The target is a YbaB/EbfC DNA-binding family protein from Kibdelosporangium: MSPSLDDLAALHRRVAEISVSVTAPRKIVTVTVGQHGQITDLQFPSSAYLGLTPADLATTVMRTLRQAQAQARERVATLLAPVVPPHFDLTGPLPVETDEPDESGIFRKLIS

The starting design is an 86-residue minibinder: SEEMERRVKKLFSRVKDVFLQFFPANVARIFANVVTDRVMAFPEKKALEAATYFIEQQGKEQGKTDKEIKEIVRKVKKAIREFFAQ

The two are predicted to dock like this:
């Protein structure tokens, strides 16, 4: 059954509204991303970040960002499931961004 | 990221321009949004497959011939490949 034009417009609107926030352990940092994985907010919800070296803080921020991006991608993929080919693996290694050996499924990179 | 937003807008515009050759403006805009959502959700290979699947389904629904659908797919896939090449 093919979706109507109104269904497609509504689906796009729901995708555009996606916003995902992830907070690191001990409330070190909260990162918020939109439907494309773009950073829309970065907060230090407490003074806990002061307990980390700059290198460890940077690592924590990047890990939290990657987690937020993965969750956003999963939400987009879930919304798109009714309108993609049925064999599409929407929950698999979607962060595989190298693509050259994508058929073999070996390499990965993150959207940034 | 300002650069990512610029790239996404360029992709949308190029895909919409292809759809405008075959569909009314309101339809072309909706279809371009759908394709752009798919490009941003998937790696390049899956994005190409998802876009192709969508165009084939909706092209038939909107009364396009097989020849027209193949031309739309070719042009849209070119735009998608160029997006990922940047």

The site is largely nonpolar. Binder helix 2 lies against target Leu5, Leu8, Ala9, His12 and Val15 and reaches His36. The binder's following loop and helix 3 cover a second target patch, including Leu80, Val84, Pro85, Phe88 and Leu90. All structures and binding outcomes here are computed, not measured. Each variant is built on the best design so far, called the parent.

The first variant is N33D+P43A+F54Y. In the parent, binder Asn33 rests on target His12, Pro43 grazes target Glu97, and Phe54 sits against target Leu8. Evaluated together, the substitutions badly hurt predicted binding. The model finds no reliable placement for the binder, and no single substitution can be blamed.

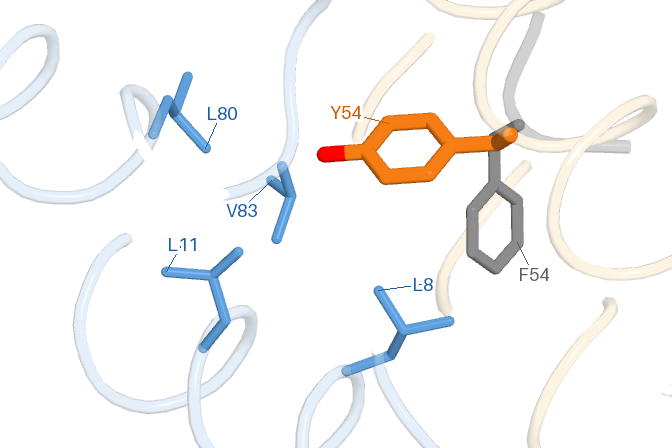
F54Y near target Leu8, Leu11, Leu80 and Val83, with the old side chain gray, the new one orange and target residues blue. Only one of the repeated predictions is pictured each time, with dashes for its possible hydrogen bonds; only those that persist from model to model count as bonds in the text.

Y53R replaces a helix 3 tyrosine that lies against target Val84 and Pro85. Judged against the parent, it confers greatly diminished predicted binding, with no dependable pose. An aromatic ring offers a broad face to valine and proline, which a flexible, charged arginine probably cannot match.

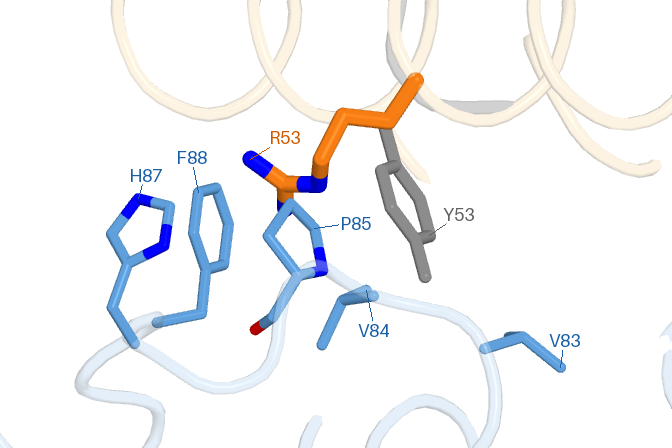
Y53R beside target Val83, Val84, Pro85 and Phe88.

Q57V changes a helix 3 glutamine that contacts target Ser2. The predicted outcome is a wash. Valine only brushes Ser2, and binder Ala50 loses contact with target Phe88, suggesting that neither contact contributes much here.

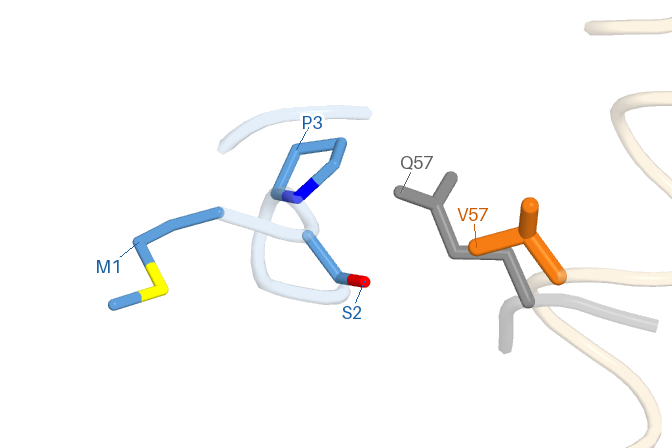
Q57V beside target Met1, Ser2 and Pro3.

In P43Y+E61T+Q62N, the outgoing proline grazes target Glu97, the glutamate rests on target Ser2, and the glutamine just reaches target Leu5. The combination sharply hurts modelled binding. Without a trustworthy complex, the contacts cannot say why.

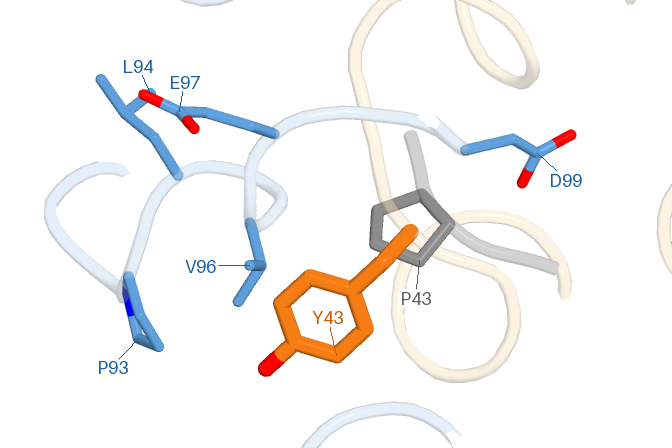
P43Y near target Pro93, Leu94, Val96 and Glu97.

Q58M replaces a helix 3 glutamine that hydrogen-bonds to the backbone of target Pro3 and leans on target Leu8. Relative to the parent, predicted binding is essentially unchanged. Methionine only skims target Ser2, Pro3 and Leu8. The lost hydrogen bond appears dispensable, perhaps because water can satisfy the same groups.

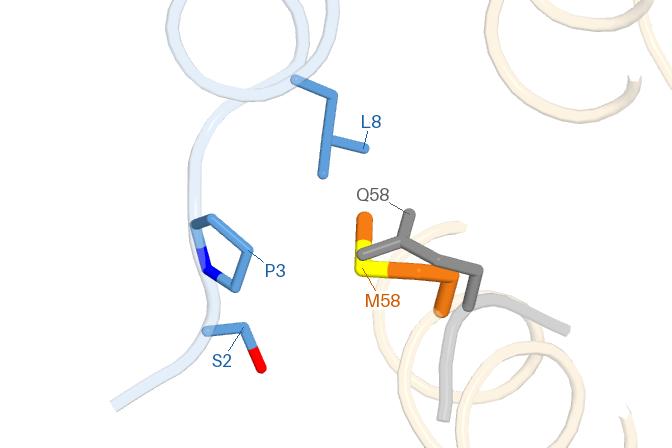
Q58M beside target Ser2, Pro3 and Leu8.

E5I+N33H+P43K alters binder Glu5, lightly touching target Gln38; Asn33, against target His12; and Pro43, grazing target Glu97. The computed outcome is a large loss. No convincing pose emerges, and the three effects cannot be separated.

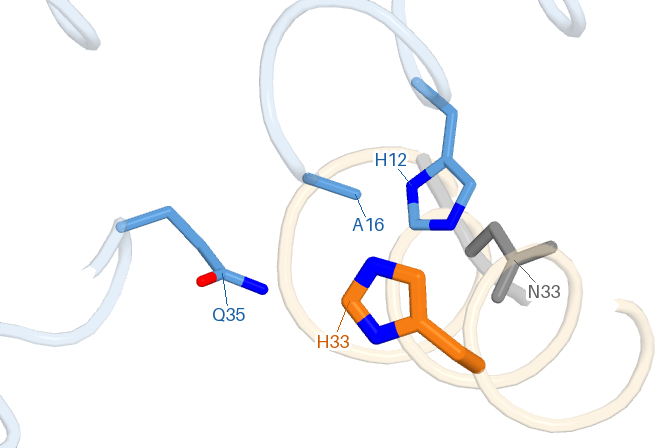
N33H near target His12, Ala16 and Gln35.

Y53K puts lysine in place of the ring that covers target Val84 and Pro85. It severely hurts predicted binding and leaves the binder's placement uncertain. As with arginine, the likely problem is trading a flat packing surface for a charged chain beside nonpolar residues.

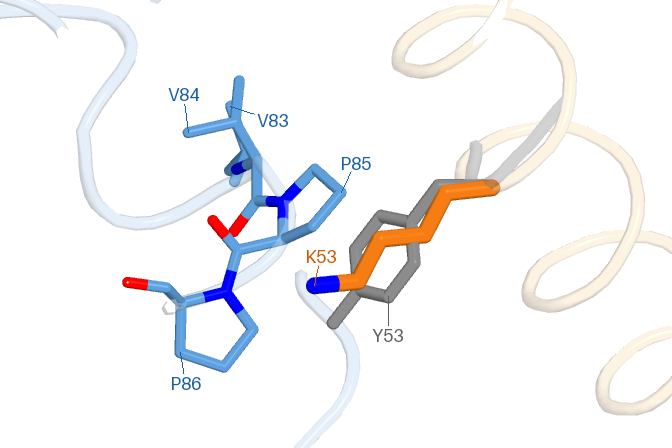
Y53K beside target Val83, Val84, Pro85 and Pro86.

V8E changes a helix 1 valine that just reaches target His36. Judged against the parent, it confers improved predicted binding. Glutamate hydrogen-bonds to His36, which a valine side chain cannot do. That bond plausibly accounts for the gain, although other contacts move too: binder Asp37 loses its packing against target His12 and Val15, and binder Arg38 exchanges a hydrogen bond to the target Val83 backbone for contact with Leu80. V8E is carried forward in the new parent.

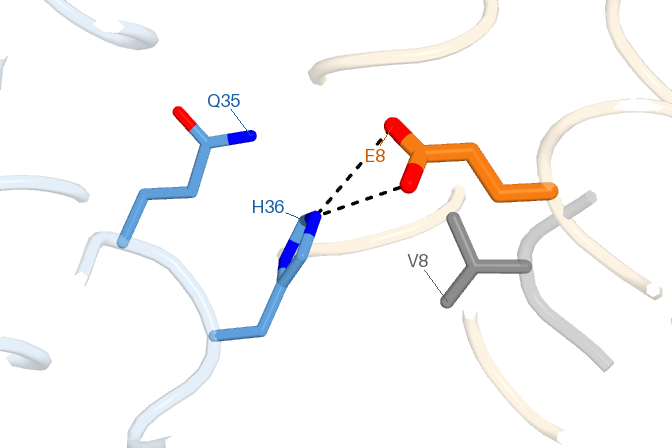
V8E beside target Gln35 and His36.

N33L replaces the helix 2 asparagine resting on target His12. The predicted outcome is a heavy loss, with no reliable pose. Leucine is broadly similar in size but nonpolar, so this position may need a polar amide beside the histidine.

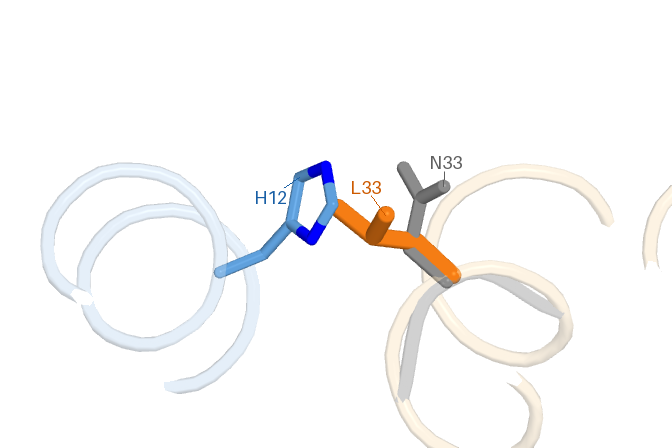
N33L beside target His12.

K16E reverses the charge of a helix 1 residue with no lasting target contact. It neither helps nor hurts modelled binding. Glutamate also stays clear of the target, which probably explains the indifference.

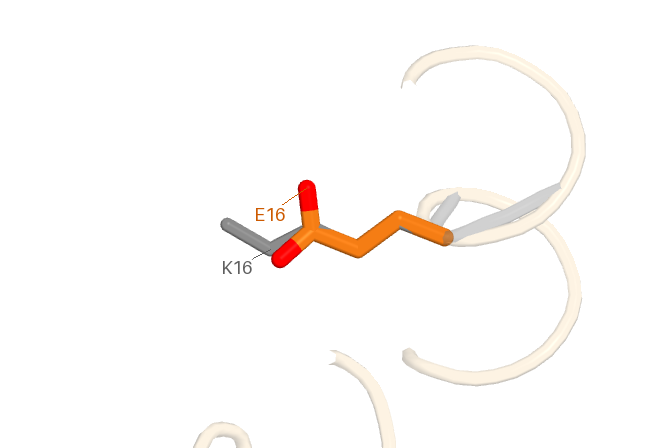
K16E, with no target residue close enough to draw.

I30V+D37E+E61L changes binder Ile30, nestled against target Leu5, Leu8 and Ala9; Asp37, hydrogen-bonded to target His12; and Glu61, brushing target Ser2. Compared with the parent, predicted binding is greatly diminished, and the complex is uncertain. Shortening the isoleucine could loosen packing, and lengthening the acid could misplace its hydrogen bond, but neither effect is isolated.

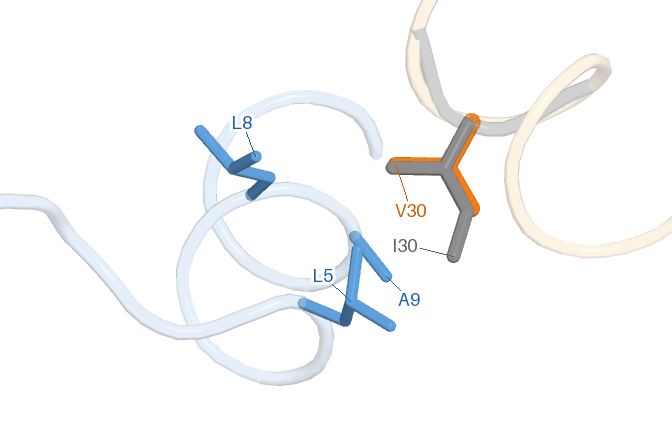
I30V beside target Leu5, Leu8 and Ala9.

E8T+V27M+A41M replaces binder Glu8, bonded to target His36; Val27, against target Leu5; and Ala41, lightly touching target Val76 and Leu80. The computed outcome is a large loss, without a dependable pose. Threonine may fall short of His36, or the methionines may crowd the interface.

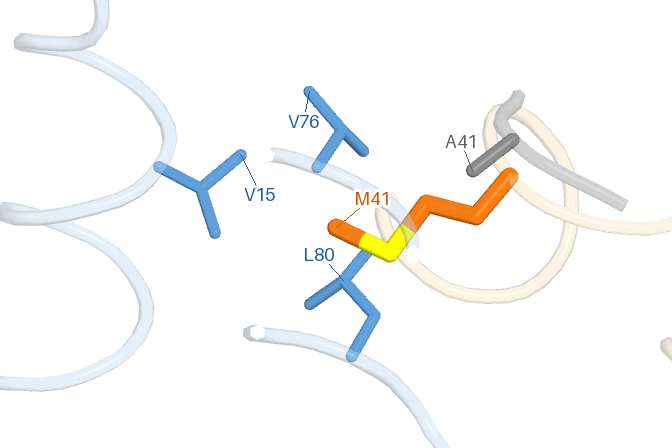
A41M near target Val15, Val76 and Leu80.

In E8L+E49K+Y53Q, the parent's Glu8 bonds to target His36, Glu49 has no persistent partner, and Tyr53 covers target Val83, Val84 and Pro85. These substitutions badly hurt predicted binding, and no clear placement emerges. Losing both the hydrogen bond and the ring is a plausible cause, though their shares are unknown.

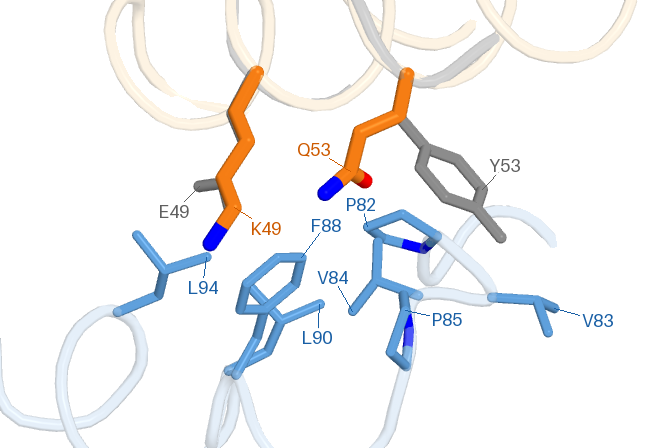
Y53Q and E49K near target Val83, Val84, Pro85 and Phe88.

R14G+R38L+E56Q changes binder Arg38, which lies on target Leu80, along with Arg14 and Glu56, which make no consistent target contact. Judged against the parent, it confers greatly improved predicted binding. Binder Leu38 settles against target Leu80 and Val83, while Gly14 and Gln56 remain off the interface. The pose shifts: binder Val34, Asp37 and Lys46 gain packing with target Val83, Val15 and Asp89, respectively, and binder Ile30 leaves target Leu5. Leucine probably suits this nonpolar patch better than a charged arginine, but R38L is not tested alone, and the others could act through the fold or overall charge. All three are carried forward.

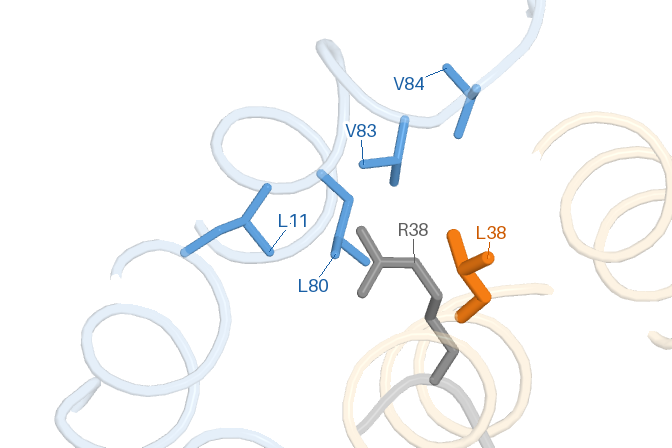
R38L among target Leu11, Leu80, Val83 and Val84.

E61H replaces a helix 3 glutamate that skims target Ser2 and Pro3. Against the new parent, the predicted outcome is a wash. Histidine holds no lasting target contact, suggesting that this edge position contributes little.

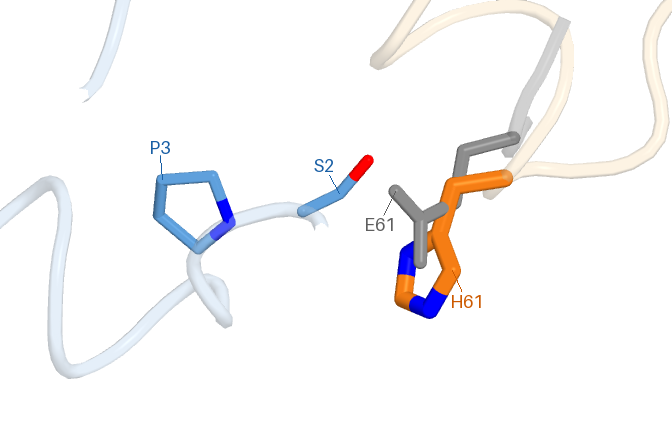
E61H near target Ser2 and Pro3.

V34W enlarges a helix 2 residue seated against target Leu8 and Val83. It sharply hurts modelled binding. Tryptophan reaches target Leu8, Leu11, His12, Leu80 and Val83 and hydrogen-bonds to the Leu8 backbone, but binder Asp37 and Lys46 lose their packing with target Val15 and Asp89. The bulky ring may wedge the surfaces apart, so extra contacts at one position need not mean a better overall fit.

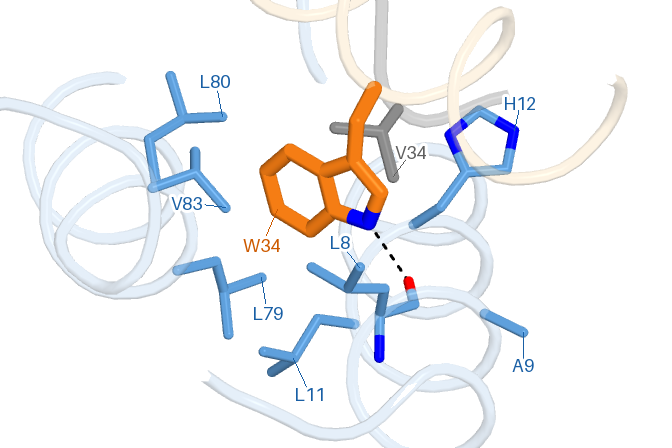
V34W among target Leu8, Leu11, His12, Leu80 and Val83.

Q62R changes a helix 3 glutamine that grazes target Leu5. Relative to the parent, it confers no appreciable change in predicted binding. Arginine touches Leu5 just as lightly, and its charge can probably remain in water.

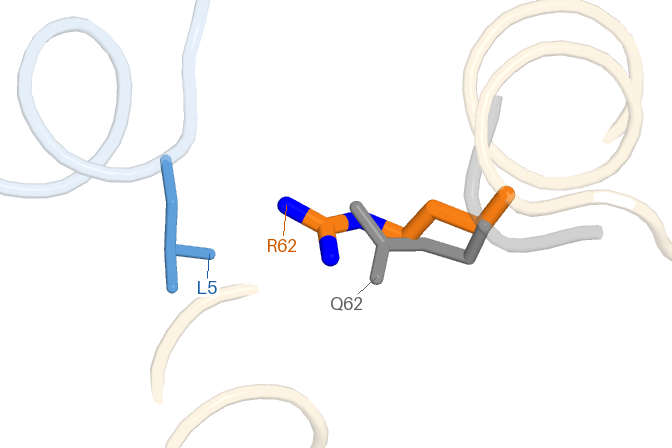
Q62R beside target Leu5.

Q58W replaces the glutamine that bonds to the target Pro3 backbone and rests on target Leu8. The computed outcome is a wash. Tryptophan keeps both interactions and adds packing with target Ser2, Pro3 and Val83, while binder Leu38 loses its contact with Val83. These changes may cancel out.

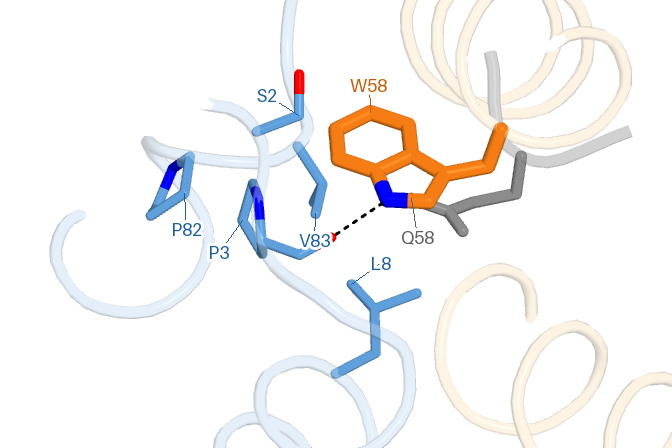
Q58W among target Ser2, Pro3, Leu8 and Val83.

The best design carries V8E+R14G+R38L+E56Q, has a confidently modelled interface, and is predicted to bind far better than the start: SEEMERREKKLFSGVKDVFLQFFPANVARIFANVVTDLVMAFPEKKALEAATYFIQQQGKEQGKTDKEIKEIVRKVKKAIREFFAQ

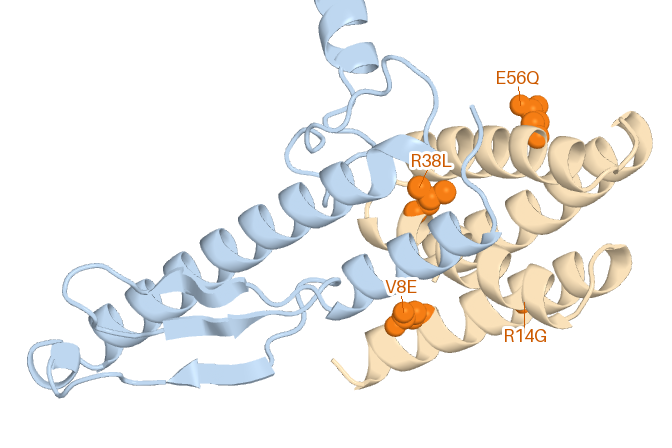
The final complex, with the target pale blue, the binder pale orange and side chains that differ from the start as orange spheres.

The predictions favor a binder with a closely fitted nonpolar center. On helix 2, Val27, Ile30 and Phe31 cover target Leu5, Leu8 and Ala9. A compact Val34 bridges target Leu8 and Val83, and Leu38 meets target Leu80 and Val83. Binder Phe42, Ala50 and Phe54 extend this surface, and position 53 appears to need a ring over target Val83 through Pro86.

Around that center, the models favor well-placed polar groups: binder Glu8 for target His36, and binder Asn33 and Asp37 for target His12. Binder Lys46 also forms a salt bridge with target Asp89, though its importance is untested. Binder positions 16, 57, 58, 61 and 62 tolerate the single substitutions tried, without predicted benefit. The clearest things the predictions argue against are a positively charged chain at 53, a nonpolar leucine at 33, and the bulk of tryptophan at 34.